# Mutating a nanobody against an anti-sigma factor antagonist

The target is an anti-sigma factor antagonist from Cyanobacteriota.

Target sequence: MALANNCEEILLRPQGCLDLRGGRWLQQQLESIAPRRYKFWVVDLSSVEFIDSSGLVALVGGLNAATQAGARLILCGLRPSAQLIFDITQLDRVFTIFETYEALLASLSIPEEVSLL

Starting nanobody, numbered sequentially along the chain: QVQLVESGGGLVQAGGSLRLSCAASGRTEGIIAMGWFRQAPGKEREFVAVVSVTPDKTDYAHSVKGRFTISRDNAKNTVYLQMNSLKPEDTAVYYCAVFEPTSIVFLDDYWGQGTQVTVSS

A model of the two together, with the target as the first chain:
């Protein structure tokens, strides 16, 4: 799959804490890209140190928005502190999550029979 | 509601130690995690450490790992932050936070008023 083709994905890279302000920023970004019909909405959380309740709401809202737009929301780069929050809220079972953005790109570039691994 | 009482801040020399404590009271039976955050003048609030209640797991910001230890006294609903090998860049107001599940967003948070830590060179 030629997923190095940039027109199939859009990358968002929030920073700091994904809190009320950060969550609102993310929501606005996702709303602005919905009409553009990207296949993959990638949120790289590697610069996000912590995710509070408002941030979780924004992420869940983004997942729902992606589904309605026919896209897949994918998260990557959860830092250990954010991973702990996902573990205790059990939202790690709701999202598709990759260790890094690079791991996601490698997965998308692998032929279909290999990507089933 | 949950009330948080922080203590243990102060002035210390670089290389020294401080122990912060935060006691949670009120409706505490729903708390699933407790943590510490800090904010230096002119900077955004940053994560320091968190401990979950069940299971008892901990995590730390990279900048403090190996120097700071978070711990919890379950009987007292109290979280501690042992800060060793302090550096001037650790100077900040330290905030305690507790987290509990809600029907709205899976997680709700309560915050203390903060305690000042100043590390002199």
């Amino acid at each position: 799959m030629a997923l190095a083709n940039n027109c199939e994905e859009i990358l968002l890279r929030p920073q700091g804490c994904l809190d009320l302000r950060g969550g609102r920023w993310l929501q606005q970004q996702l709303e602005s890209i919905a009409p553009r019909r990207y296949k993959f909405w990638v949120v790289d959380l590697s610069s996000v140190e912590f995710i509070d309740s408002s941030g979780l709401v924004a992420l869940v809202g983004g997942l729902n928005a992606a589904t309605q737009a026919g896209a897949r929301l994918i998260l990557c780069g959860l830092r250990p502190s954010a991973q702990l929050i996902f573990d205790i809220t059990q939202l790690d079972r709701v999202f598709t999550i990759f260790e890094t953005y690079e791991a996601l790109l490698a997965s998308l570039s692998i032929p279909e029979e290999v990507s089933l691994l | 509601q949950v009330q948080l009482v922080e203590s243990g801040g102060g002035l210390v020399q670089a290389g020294g130690s401080l122990r912060l404590s935060c006691a949670a009271s009120g409706r505490t039976e729903g708390i699933i995690a407790m943590g510490w955050f800090r904010q230096a003048p002119g900077k955004e609030r940053e994560f320091v450490a968190v401990v979950s209640v069940t299971p008892d797991k901990t995590d730390y910001a990279h900048s403090v790992k190996g120097r700071f230890t978070i711990s919890r006294d379950n009987a007292k609903n109290t979280v501690y932050l042992q800060m060793n090998s302090l550096k001037p860049e650790d100077t900040a107001v330290y905030y305690c936070a507790v987290f509990e599940p809600t029907s709205i967003v899976f997680l709700d948070d309560y915050w203390g008023q903060g305690t000042q830590v100043t590390v002199s060179s």

Every structure and binding outcome described here is a computational prediction, not a measurement.

1. The first mutant, with F99→M and V105→L in the nanobody's CDR3, is predicted to perform worse than the incumbent, which is the starting design. Both mutations keep hydrophobic side chains. Neither design settles into a reliable pose, so contacts cannot explain the difference.

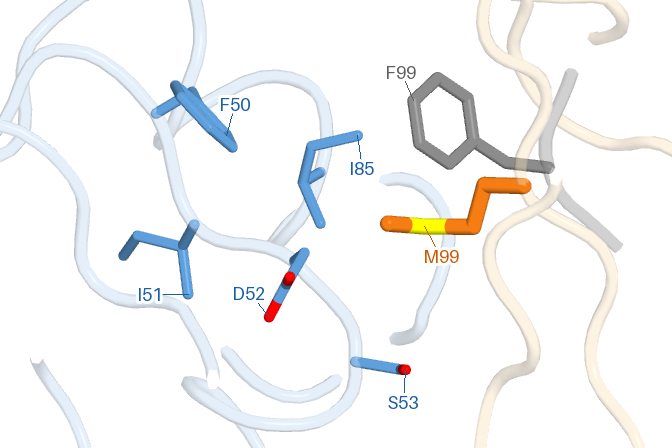
F99→M near target F50, D52 and I85, with the old side chain gray, the new one orange and target residues blue. Dashes in these pictures mark polar contacts in a single prediction; the discussion ignores those that don't recur across predictions.

2. Pairing F99→M with L107→F gives a mutant that ranks lower for predicted binding. This moves an aromatic ring along CDR3, but the binder's placement remains uncertain.

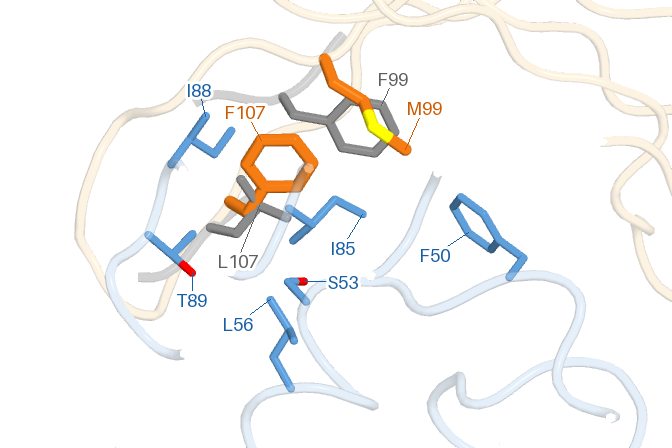
L107→F and F99→M near target F50, L56 and I85.

3. For F99→R with D108→E, the computed outcome is negative. CDR3 trades a ring for a positive charge and lengthens an acidic side chain, again without a dependable pose to interpret.

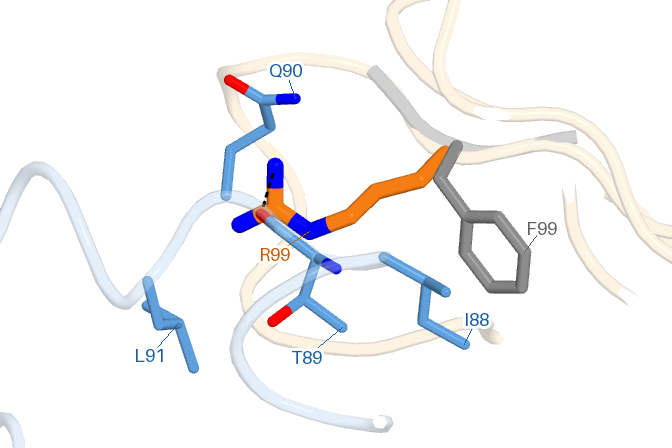
F99→R near target I88, T89 and L91, with the old binder overlaid on the new pose.

4. The S103→A, F106→R mutant loses on predicted affinity. CDR3 gives up a hydroxyl and swaps a ring for a charge, with no trustworthy contacts to show which matters. The starting design remains the incumbent.

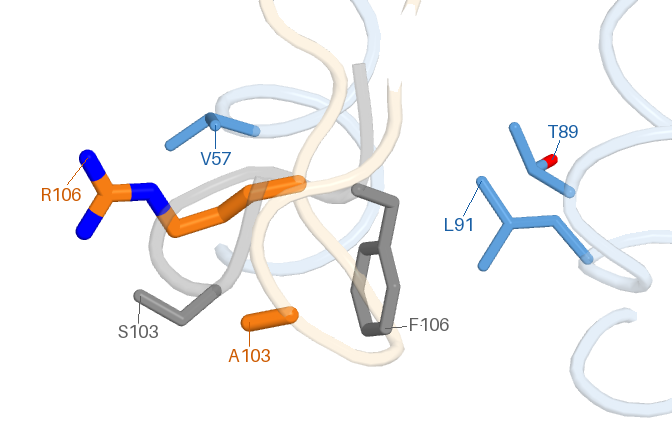
F106→R and S103→A near target V57, T89 and L91.

5. With I32→L and A33→L in CDR1, the mutant is predicted to perform far better than the incumbent. A well-defined pose appears: binder L32 rests against target I88, and binder L33 against target F50, L84 and I85. Leucine reaches much farther than alanine and branches farther from the backbone than isoleucine, which plausibly suits this hydrophobic patch. Both mutations are carried forward.

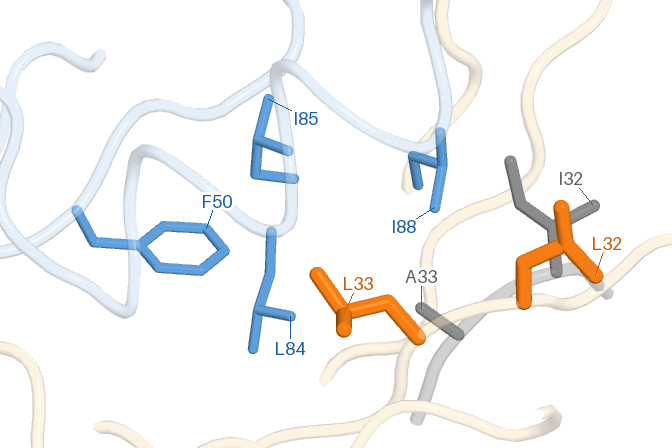
A33→L and I32→L near target F50, L84, I85 and I88.

6. Combining L33→F with V50→I in CDR2 ranks far lower for predicted binding. Binder F33 keeps target L84 and I85 but trades F50 for I88, while binder I50 keeps target F50 and loses S81. Elsewhere, binder F47, F99 and L107 lose packing. New polar links to target R79 and E49 apparently cannot compensate, and the larger side chains may be disturbing the fit.

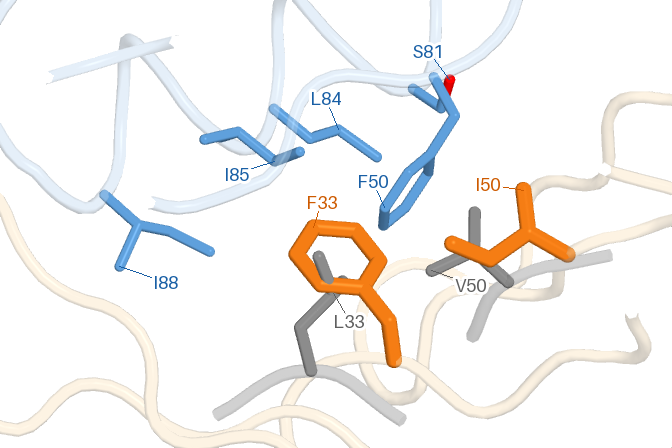
L33→F and V50→I near target F50, S81, L84, I85 and I88.

7. For K57→I in CDR2 with F106→R in CDR3, the computed outcome is positive. Binder K57 lay against target L84; isoleucine keeps that contact and adds P80, a nonpolar surface that should suit an uncharged side chain. Position 106 only grazes the target, at T89 before and at S53 and T89 now. Binder L32 also gains target L84 and I85, while L33 loses L84. The contacts point toward I57, though the mutations are not separated, and both enter the incumbent.

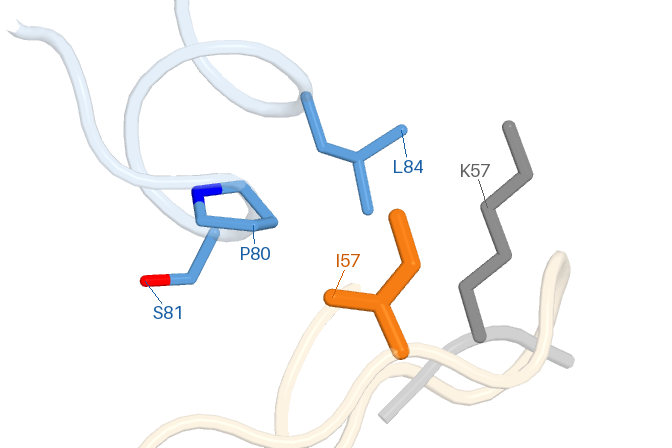
K57→I near target P80, S81 and L84.

8. The L33→F, L107→G mutant loses heavily on predicted affinity. The ring at 33 again gives up target F50, lying against S81, L84 and I85. Binder L107 packed against target D52, S53 and I85 and made a backbone hydrogen bond to S53; glycine holds no lasting contact. Binder V105 also leaves target L56 and V57. Lost packing from either mutation could be responsible.

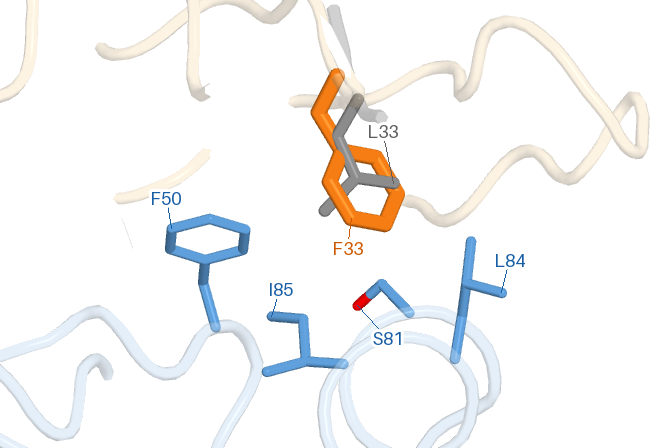
L33→F near target F50, S81, L84 and I85.

9. With F99→M and I104→P, the mutant is predicted to perform far worse. Methionine keeps target F50 and adds D52, while position 104 remains peripheral, near T89. However, binder V105 loses target L56 and V57, binder D59 loses packing against R79, and binder D109 approaches the like-charged target D52. Proline restricts the backbone, so a reshaped CDR3 is one possible cause.

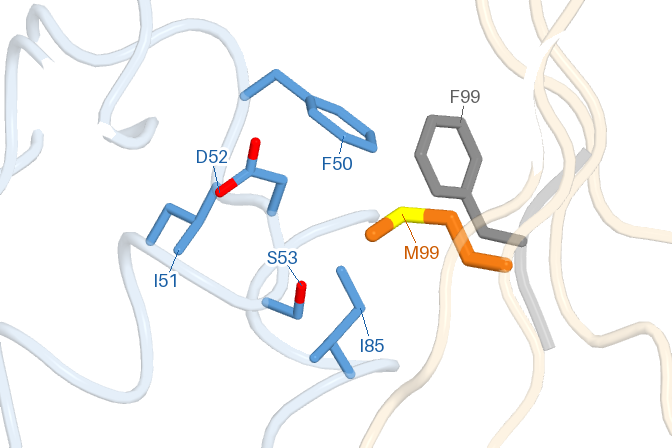
F99→M near target F50, D52 and I85.

10. The S103→N, L107→W mutant ranks lower for predicted binding. Position 103 only brushes target T89 either way. Tryptophan keeps target S53 and I85 and reaches L56, but lacks leucine's D52 contact and backbone hydrogen bond to S53. Binder P101 and V105 also lose packing, suggesting that the bulky ring displaces its neighbours.

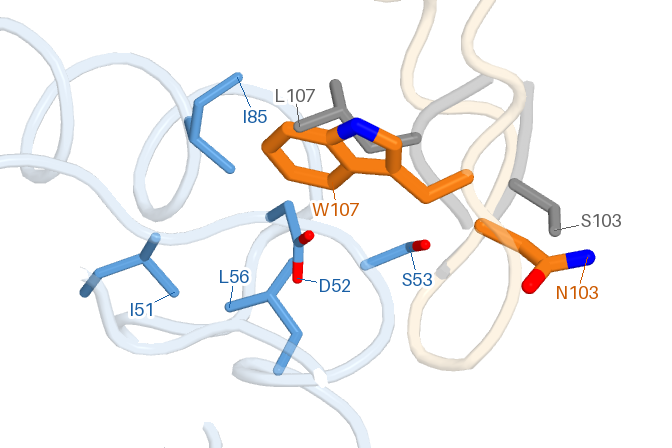
L107→W and S103→N near target D52, S53, L56 and I85.

11. For F99→G with P101→Y, the computed outcome is strongly negative. In the incumbent, binder F99 sits against target F50 and binder P101 against I88; the mutant has no reliable pose. Removing an aromatic contact and a backbone constraint together may leave CDR3 too loose.

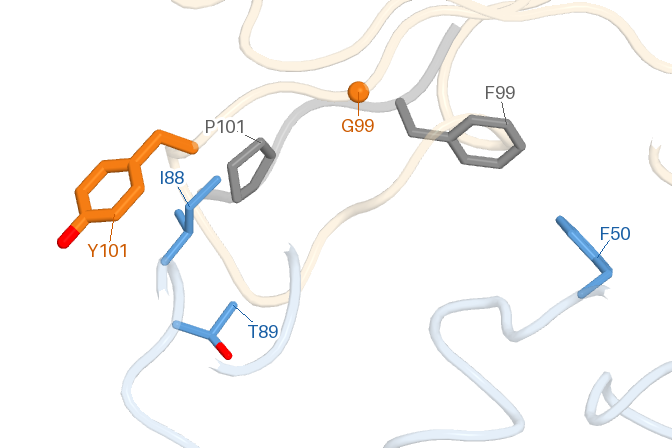
P101→Y and F99→G near target F50, I88 and T89.

12. The CDR2 mutant S52→W, T54→M loses by a wide margin on predicted affinity. Both small polar residues only skimmed target L84, and with larger replacements the pose becomes uncertain. Light contact need not mean there is room to fill.

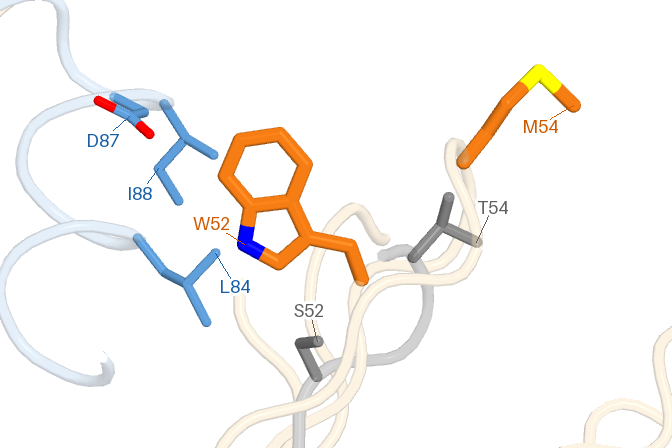
S52→W and T54→M near target L84, D87 and I88.

13. With P101→L and T102→V, the mutant is predicted to perform far worse. Position 101 moves from target I88 to T89, and 102 has no persistent contact either way. Binder L32 loses target L84 and I85, and binder I57 loses P80. Proline may therefore help position more of the interface than it touches.

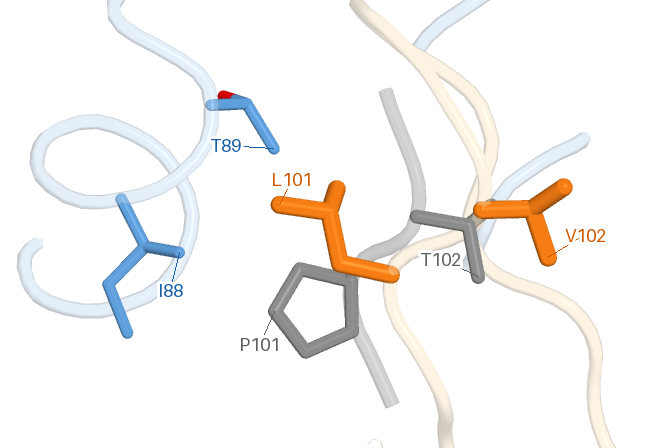
P101→L and T102→V near target I88 and T89.

14. The L32→V, F99→Y mutant ranks far lower for predicted binding. Binder L32 spanned target L84, I85 and I88, whereas the shorter valine reaches only I88. Tyrosine retains target F50, but the pose shifts and CDR2 loses packing against target L84, P80 and R79. Valine's reach or tyrosine's added hydroxyl could be the cause.

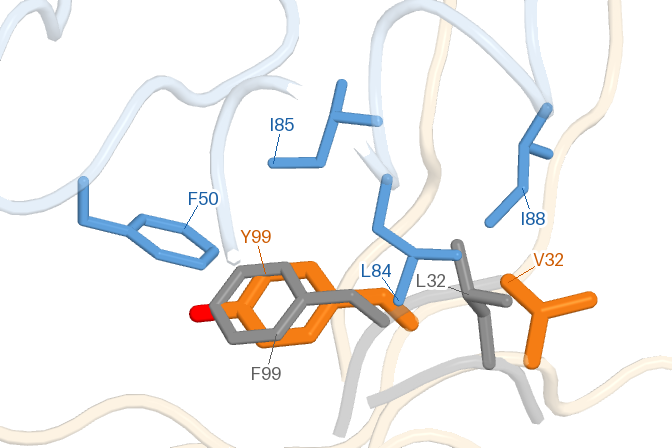
L32→V and F99→Y near target F50, L84, I85 and I88.

15. For L33→W with L107→D, the computed outcome is strongly negative. Both leucines touched target I85, and without them no credible pose remains. Tryptophan may be too large at 33, while aspartate puts a negative charge where leucine met hydrophobic I85 and acidic D52.

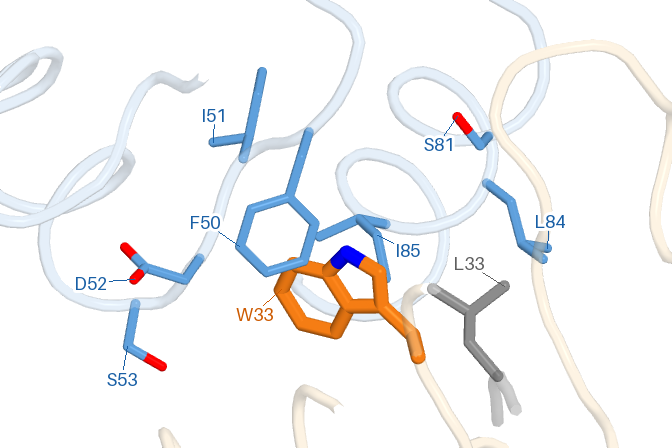
L33→W near target F50, L84 and I85.

16. The V105→G, R106→F mutant wins on predicted affinity. Binder V105 covered target L56, V57, V60 and L91, and glycine gives all of this up. But position 106, marginal as arginine, now lays a ring against target L56, V57, T89 and L91, taking over most of that patch. Binder L107 loses its packing against S53. The same phenylalanine was peripheral beside V105, so glycine may supply the room or flexibility it needs. This mutant becomes the incumbent.

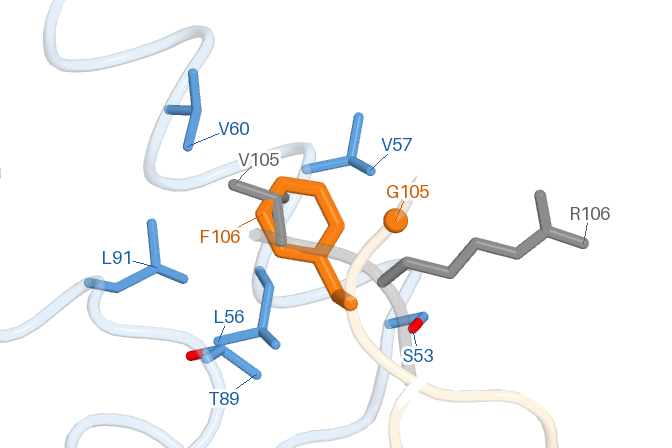
V105→G and R106→F near target L56, V57, V60, T89 and L91, with the old binder overlaid on the new pose.

17. With L32→I and F99→M, the mutant is predicted to perform worse. Methionine again touches target F50 and D52. Isoleucine, like valine earlier, keeps I88 but loses L84 and I85. Since isoleucine and leucine are isomers, that lost packing suggests branching matters at 32 as well as size.

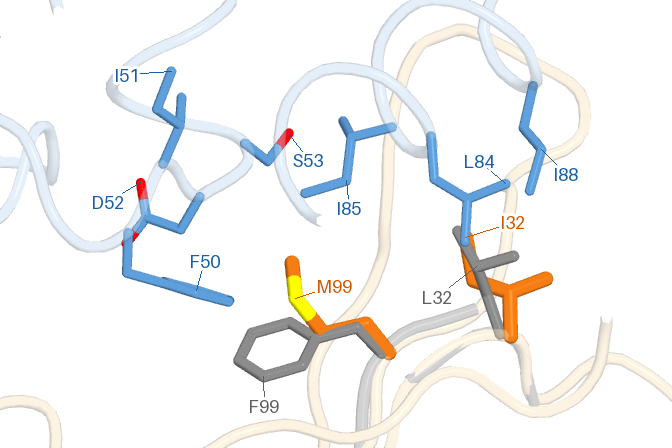
L32→I and F99→M near target F50, D52, L84, I85 and I88.

18. The L32→I, D59→M mutant ranks far lower for predicted binding and lacks a dependable pose. Binder D59, in CDR2, formed a salt bridge with target R79 and hydrogen bonds to the side chain and backbone of S81. Methionine cannot reproduce these. The previous mutant retained a pose with I32, which implicates the loss of this polar anchor.

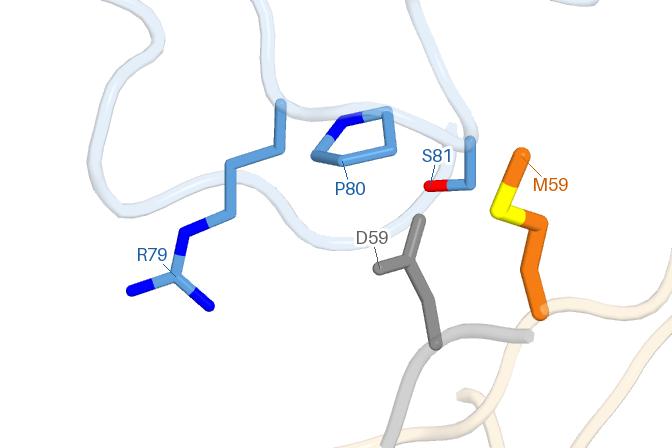
D59→M near target R79, P80 and S81.

The best design overall is mutant 16, predicted to bind far better than the start and with a confidently modelled interface. It carries I32→L, A33→L, K57→I and V105→G, with position 106 back at its original phenylalanine.

Final sequence: QVQLVESGGGLVQAGGSLRLSCAASGRTEGILLMGWFRQAPGKEREFVAVVSVTPDITDYAHSVKGRFTISRDNAKNTVYLQMNSLKPEDTAVYYCAVFEPTSIGFLDDYWGQGTQVTVSS

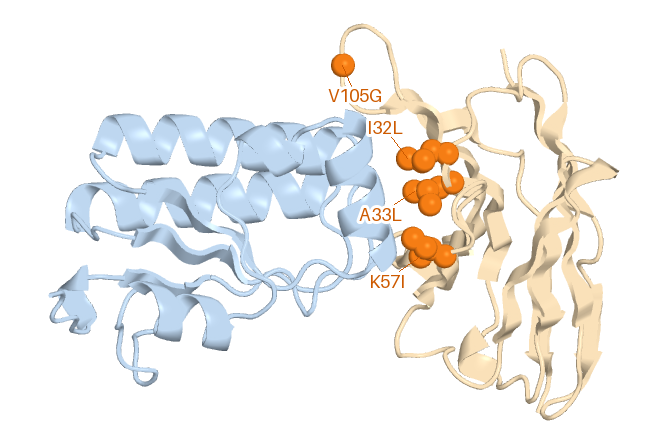
The final complex, with the target pale blue, the binder pale orange and side chains that differ from the start as orange spheres.

The predictions favor well-fitted hydrophobic side chains along the target's helical surface. Binder L32 covers target L84, I85 and I88, supported by L33 and L107 on I85, P101 on I88, and I57 on P80, S81 and L84. The target's L56, V57, T89 and L91 patch takes a phenylalanine at binder 106, with glycine beside it. Target F50, in a loop, is met by the binder's aromatic F37, F47 and F99.

They also favor matched polar partners: acidic binder D59 for target R79 and S81, and framework E44 for target R21. Backbone hydrogen bonds link binder Y60, H62 and L107 to target R79, E49 and S53, respectively.

The predictions disfavor valine or isoleucine at binder 32, aromatic rings at 33, added bulk at 52 and 54, proline at 104, and replacing D59, F99, P101 or L107. Because every mutation came with a partner, these are patterns across mutants, and no single substitution's effect is established.